# Substitutions in a minibinder against an Aquificales response regulatory domain

The target was a response regulatory domain-containing protein from Aquificales.

Target sequence: MEKVLIIDENLMLNSKIKQLATLAGYEAKIIAFFKEKDLSKIDEFNPDFVIVNLESKRNPVFELIPKIKEKNVKIVGYCGHTRTDLAGKAKEFGVDFVATNGMITSQLPQILEGIKKGIA

Starting minibinder sequence: MLTEEDKKFNEEFEKLLKGVGSGNPEESYEKAYEFLAKEYGIDEEEYEEFKKLLLEQVKEEYKKRKAEEEQ

Modelled complex:
Amino acid sequence: MEKVLIIDENLMLNSKIKQLATLAGYEAKIIAFFKEKDLSKIDEFNPDFVIVNLESKRNPVFELIPKIKEKNVKIVGYCGHTRTDLAGKAKEFGVDFVATNGMITSQLPQILEGIKKGIA
Amino acid sequence: MLTEEDKKFNEEFEKLLKGVGSGNPEESYEKAYEFLAKEYGIDEEEYEEFKKLLLEQVKEEYKKRKAEEEQ
């Protein structure tokens, strides 16, 4: 069973993303307030995908992304459709796919499948 | 198929929404807060911040649903 880890303090978004992942057959876990000590939880959970809210005010996601990439896990970022600055920055940091909030809450299974097939 | 955890999240979130609508005391929410904090990996020192965040989001959702019921 493939695994997703969600890093987002927005409870309406993170719960919907988790439920979409669960319905698609993933094991999903949320860490809403991500701390440096939670990097070891990534090793313990061993996710295939880490899904991050690029607009997070509580989590320093651009500081976290390089550390998460060191673990050889695929990273999906999401933000509002007008935040092309965040989308561009995430791509520079090596995020594997950047979605809008609408895409991540409606098309998560298709996004993950696309990454697995290398056509994302 | 939703997990039991997902079903429990929905149940606890709905309890909080009912509490906002009825003005119920804070203590009626405590089990919901504890469950959700555990599900989201919230430490003891973060618990009060998390409760404030959760309540803000529940209030926003309540307002949204009331607006939809008006028409």

All structures and effects on binding were computed by prediction, and none was measured.

## 1. Met1→Ala/Tyr40→Phe/Asp43→Glu/Glu46→Pro

This mutant showed a large predicted loss against the starting design, which served as the first reference. No reliable complex was modelled. In the reference, binder Met1 had only grazed the target, Tyr40 had packed against target Leu11, Asn14, Ile30 and Ala32, and Asp43 had paired with target Lys37. Binder Glu46, in helix 3, had formed salt bridges with target Lys35 and Arg58. Proline removes that charge and can distort a helix, making it a plausible but unproven cause.

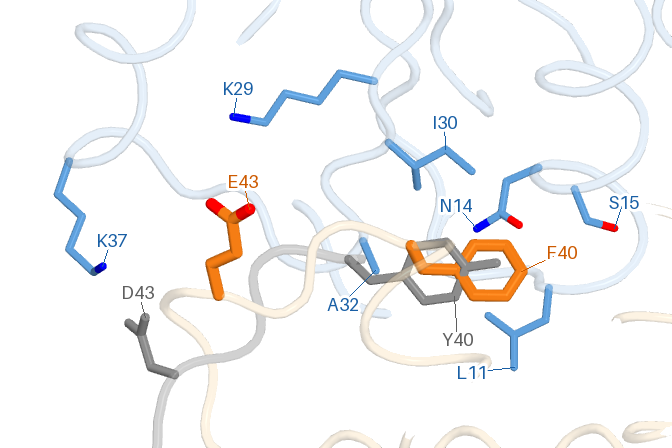
Tyr40→Phe and Asp43→Glu near target Leu11, Asn14, Ile30, Ala32 and Lys37, with old side chains gray, new ones orange and target residues blue. Throughout, dashed lines are the polar contacts of just the one model drawn; only those that persist from model to model count as bonds in the text.

## 2. Asn10→Ser

Predicted affinity was lower with Asn10→Ser, and the binder's placement became uncertain. In helix 1 of the reference, Asn10 had hydrogen-bonded to target Gln19. Serine is also polar, but was probably too short to reach the same partner.

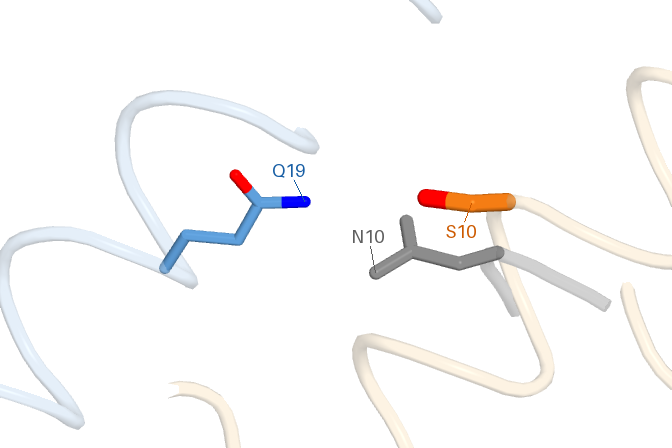
Asn10→Ser beside target Gln19.

## 3. Tyr40→Phe

On its own, Tyr40→Phe was predicted to be about neutral, and the reference was retained. This helix 2 residue lost its hydrogen bond to target Asn14 and its packing against Ala32, while binder Glu46 lost its salt bridge to target Lys35. The ring still lay against target Leu11, Asn14 and Ile30, and the backbone hydrogen bond to Ala32 survived. The hydroxyl therefore appeared dispensable.

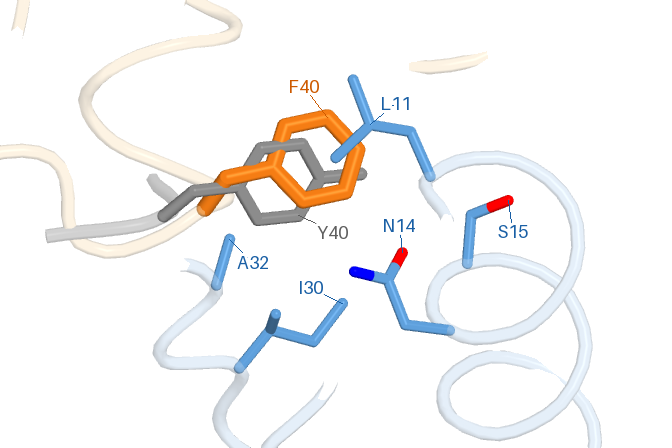
Tyr40→Phe among target Leu11, Asn14, Ser15, Ile30 and Ala32.

## 4. Phe9→Glu/Glu49→Asp/Leu53→Ile/Glu61→Gln

The predicted effect of these substitutions was strongly negative, with no dependable binding arrangement. Binder Phe9 had rested on target Ser15, and Glu61 had brushed target Met12. In helix 3, Glu49 had paired with target Arg58, Leu53 had packed against target Glu9, and both had contacted target Phe33. A shorter acid and a β-branched residue may have fitted poorly around that ring, although the individual effects could not be separated.

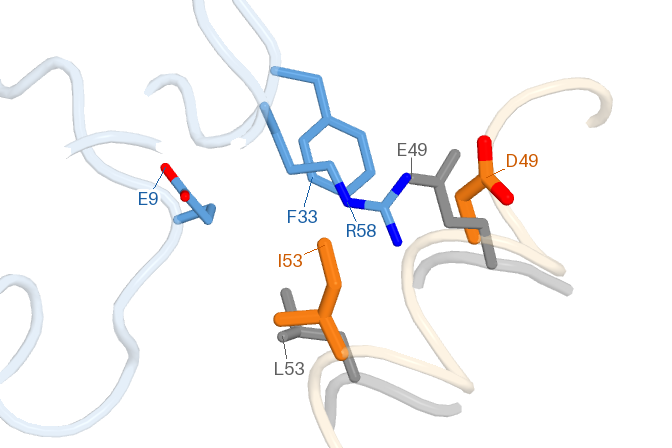
Leu53→Ile and Glu49→Asp near target Glu9, Phe33 and Arg58.

## 5. Asp6→Glu

Asp6→Glu gave a predicted loss and left the complex poorly defined. From binder helix 1, Asp6 had formed a salt bridge with target Lys18, packed against Gln19 and hydrogen-bonded to Thr22. Because the charge was preserved, the extra methylene may have misplaced the carboxylate in this particular background.

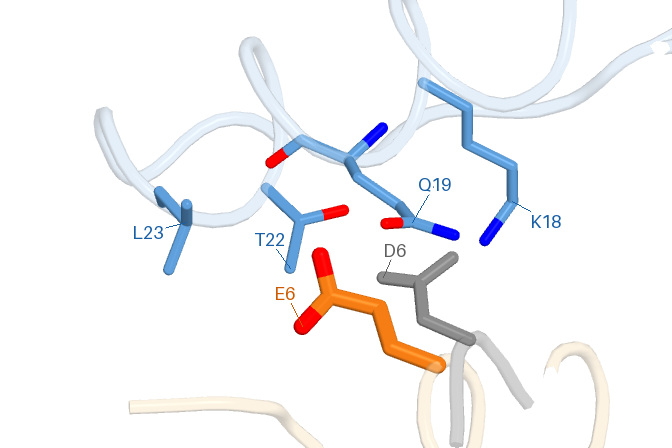
Asp6→Glu, overlaid on the earlier design's pose, near target Lys18, Gln19, Thr22 and Leu23.

## 6. Met1→Ser/Tyr40→Phe/Glu46→Asp/Leu53→His

This combination produced a predicted gain and became the reference. Binder His53 kept the packing of leucine against target Glu9 and Phe33, added Leu11, and hydrogen-bonded to the Glu9 backbone, a bond that binder Gln57 gave up. Asp46 retained target Phe33 and Lys35 but lost Arg58. Ser1 remained peripheral, and Phe40 behaved as it had alone. Elsewhere, binder Gly41 gained a backbone hydrogen bond to target Ile30, Glu45 paired with target Lys35, and Thr3 left target Thr22.

Histidine can both pack and hydrogen-bond, which may have suited this partly polar patch, but its contribution was not isolated.

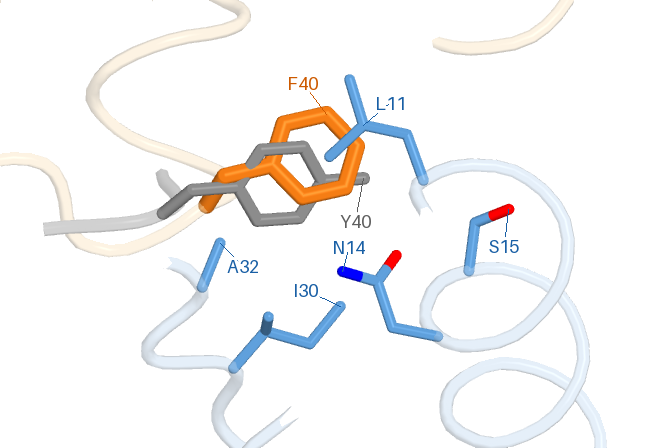
Tyr40→Phe with target Leu11, Asn14, Ser15, Ile30 and Ala32.

## 7. Asp6→Glu/Phe9→Thr/Phe13→Leu/Asn24→Lys

Predicted affinity was higher for this mutant, and all its substitutions were carried forward. Binder Glu6 gave up the salt bridge to target Lys18, but kept Gln19 and now packed against and hydrogen-bonded to Thr22. Thr9 and Leu13 lost the contacts their phenylalanines had made with target Ser15 and Met12, respectively, and position 24 stayed clear of the target. Binder Phe40 gained target Ser15, while Glu45 and Asp46 lost their pairing with target Lys35.

Since Asp6→Glu alone had been unfavorable in the starting design, its effect seemed to depend on context. Smaller neighbors may have let helix 1 settle differently.

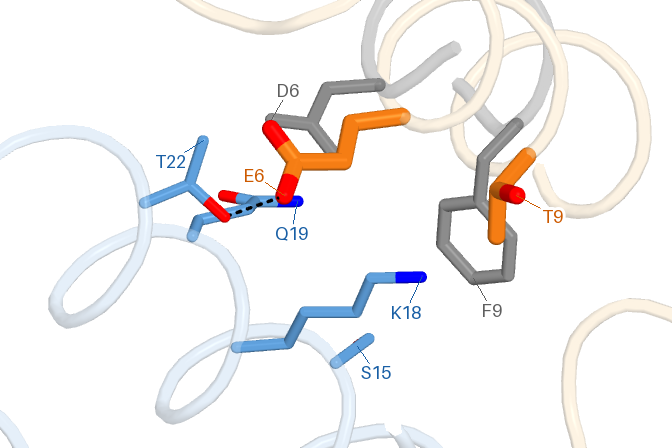
Asp6→Glu and Phe9→Thr near target Ser15, Lys18, Gln19 and Thr22.

## 8. Glu39→Thr

Glu39→Thr left predicted affinity essentially unchanged and was not kept. Binder Glu39, in helix 2, had formed a salt bridge with target Lys18, whereas threonine merely skimmed target Ile30. Binder Glu6 also stopped packing against target Thr22. The ion pair probably contributed little, as is common where charges remain exposed to water.

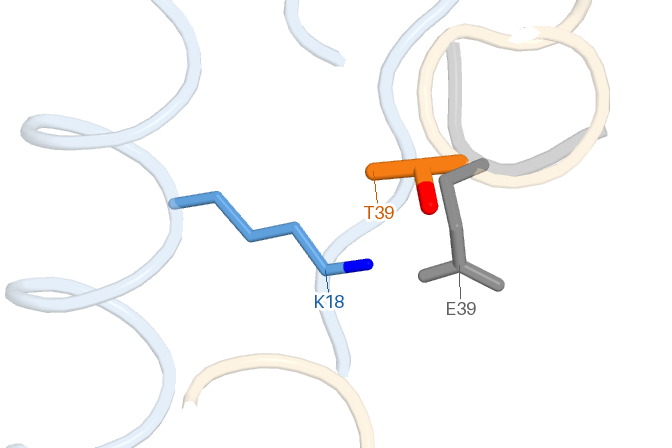
Glu39→Thr beside target Lys18.

## 9. Glu39→Lys/Asp43→Tyr/Glu45→Arg/Glu49→Gln

A large predicted loss followed these substitutions, and the model could not place the binder with confidence. Each replaced acid had paired with a basic target residue: Glu39 with Lys18, Asp43 with Lys37 and Lys41, Glu45 with Lys37, and Glu49 with Arg58. Removing them together while adding positive charge probably turned attraction into repulsion.

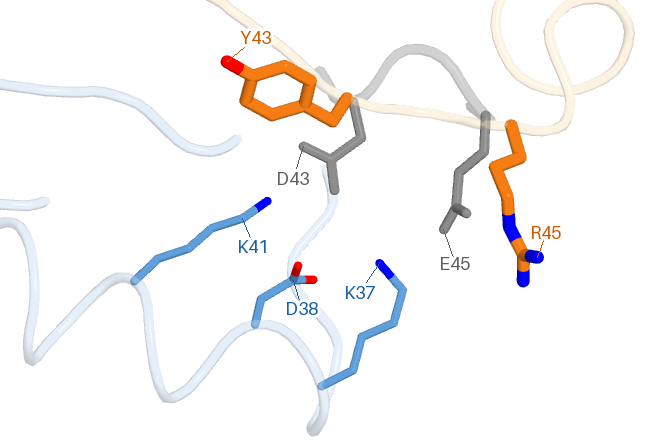
Asp43→Tyr and Glu45→Arg, overlaid on the earlier design's pose, near target Lys37, Asp38 and Lys41.

## 10. Asp43→Met/Glu45→Asn/Asp46→Met/Glu49→Lys

Here predicted affinity was far lower, again without a reliable complex. The substitutions stripped acids from the binder's loop and the start of helix 3, which had faced target Lys37, Lys41 and Arg58. Methionine at 46 could in principle have packed against target Phe33, as aspartate had, but could not supply charge. Lys49 may also have been repelled by target Arg58.

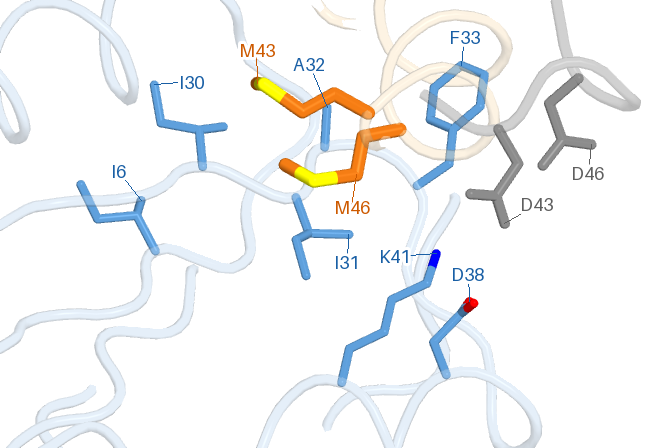
Asp43→Met and Asp46→Met, overlaid on the earlier design's pose, near target Ile30, Ile31, Ala32, Phe33, Asp38 and Lys41.

## 11. Glu5→Asn

With Glu5→Asn the predicted effect was positive, and this mutant became the reference. Neither the old nor the new helix 1 side chain contacted the target consistently. Binder Leu13 gained packing against target Met12, while Phe50 lost it against target Phe33. These shifts did not clearly explain the gain, which may have been indirect.

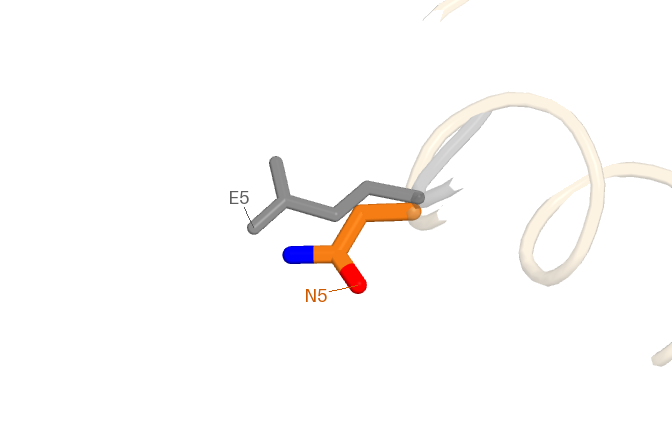
Glu5→Asn, with no target residue close enough to be drawn.

## 12. Glu6→Asp/Leu13→Phe/Glu45→Gln/Asp46→Ile

This mutant incurred a large predicted loss, and its mode of binding was unresolved. In the current reference, binder Glu6 had reached target Lys18 as well as Gln19 and Thr22, and Leu13 had packed against target Met12. Glu45 and Asp46 had paired with target Lys37 and Lys35, respectively. Either neutralizing those acids or restoring the original helix 1 residues in a changed background could have been responsible.

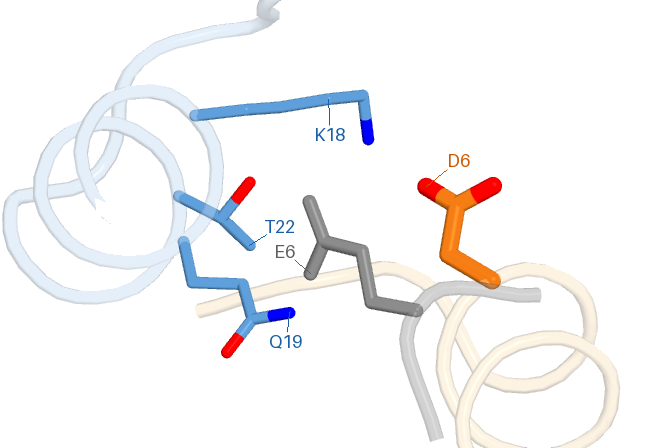
Glu6→Asp, overlaid on the earlier design's pose, near target Lys18, Gln19 and Thr22.

## 13. Glu6→Lys/Gly41→Tyr/Glu45→Gln/Val58→Leu

The predicted effect was strongly negative for this set. Binder Lys6 kept only target Gln19, losing Lys18 and Thr22. Nearby, binder Leu2 left target Gln19 and Leu23, and Asn10 lost its hydrogen bond to Gln19. Gln45 touched target Lys37 without a salt bridge, and Leu58 made no steady contact. New packing, including binder Tyr41 against target Lys29 and Ile31, did not compensate. Positive charge beside target Lys18 may have loosened the binder's amino-terminal segment.

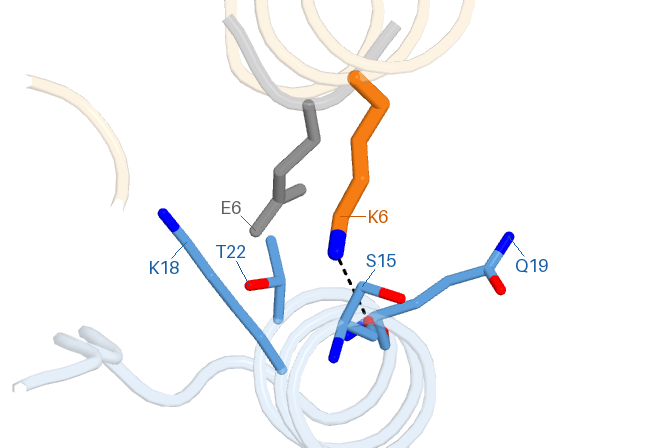
Glu6→Lys near target Ser15, Lys18, Gln19 and Thr22.

## 14. Glu6→Arg/Ile42→His/Asp46→Glu/His53→Leu

Predicted affinity was much lower with these substitutions, and no convincing complex emerged. Binder Arg6 again put positive charge where an acid had met target Lys18. His42 replaced a hydrophobic loop residue that had packed against target Phe33. Positions 46 and 53 reverted to their starting residues, and leucine lacked the side-chain donor with which histidine could bond to the target Glu9 backbone. Any of these changes might have contributed.

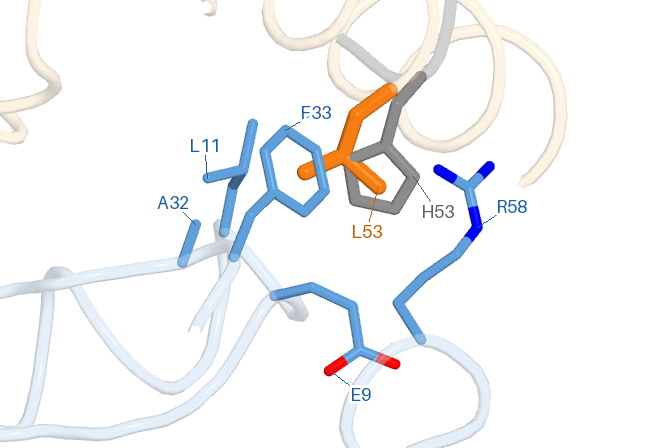
His53→Leu among target Glu9, Leu11, Ala32, Phe33 and Arg58.

## 15. Leu2→His/Phe40→Val/Glu49→Ile/Leu54→Ile

These substitutions brought a large predicted loss. Binder Val40 kept target Ile30 and the backbone bond to Ala32, but no longer covered Leu11, Asn14 or Ser15, suggesting that it was too small. Ile49 lost the salt bridge to target Arg58 and scarcely reached Phe33. His2 traded target Gln19 and Leu23 for Thr22, while Ile54 still packed against target Leu11. The bonds from binder Glu6 to target Lys18 and from Asn10 to target Gln19 also disappeared, so the disruption was widespread.

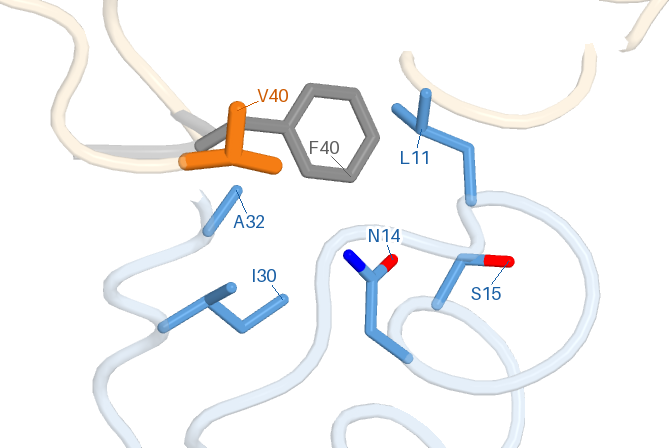
Phe40→Val among target Leu11, Asn14, Ser15, Ile30 and Ala32.

## 16. Glu6→Asp/Gly41→Asn/Ile42→Val/Gln57→Phe

For this mutant the predicted effect was markedly negative. Binder Asp6 retained target Lys18 and Gln19 but lost Thr22, and the shorter Val42 lost target Phe33. Phe57 packed against target Leu11 and Met12 but gave up the hydrogen bond from glutamine to the Leu11 backbone. Binder Asn41 added packing against target Lys29 and Ile31 and a hydrogen bond to the Ile30 backbone. These additions apparently failed to offset the lost contacts, which also included binder Leu13 with target Met12.

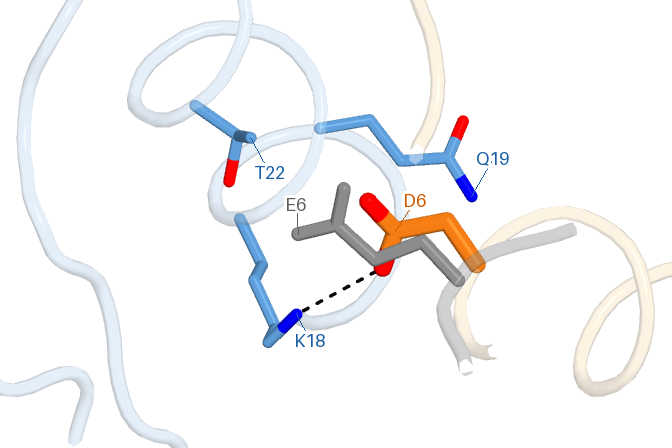
Glu6→Asp near target Lys18, Gln19 and Thr22.

## What the predictions favored

The best design was mutant 11, which had a confidently modelled interface and a large predicted gain over the start. It carried Met1→Ser/Glu5→Asn/Asp6→Glu/Phe9→Thr/Phe13→Leu/Asn24→Lys/Tyr40→Phe/Glu46→Asp/Leu53→His.

Final sequence: SLTENEKKTNEELEKLLKGVGSGKPEESYEKAYEFLAKEFGIDEEDYEEFKKHLLEQVKEEYKKRKAEEEQ

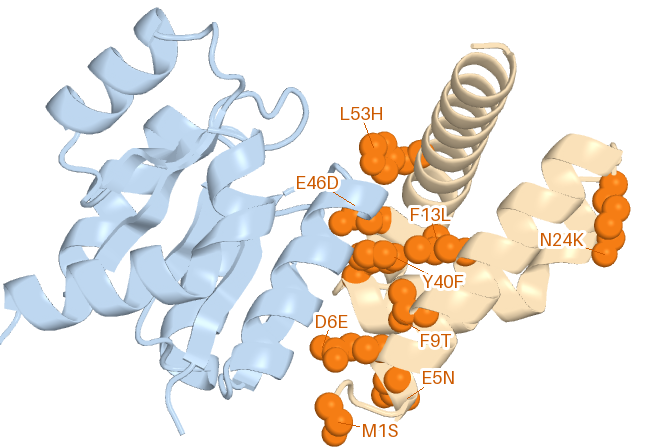
The final complex, with the target pale blue, the binder pale orange and side chains that differ from the start as orange spheres.

The predictions favored close packing around target Leu11 and Phe33. On the binder, this meant an aromatic ring at 40, with or without a hydroxyl, and hydrophobic residues at 42, 50 and 54. His53 and Gln57 combined packing with hydrogen bonds to the target backbone. Acids at binder positions 43, 45, 46 and 49 complemented target Lys35, Lys37, Lys41 and Arg58.

Along the target helix bearing Met12, Lys18, Gln19, Thr22 and Leu23, the predictions favored binder Leu2, Asn10, Leu13 and an acid at 6, whose preferred length seemed to depend on the surrounding sequence.

They disfavored serine at binder position 10 and, on the weaker evidence of combined substitutions, positive charge at 6, removal of several acids together, proline at 46 and smaller side chains at 40 or 42.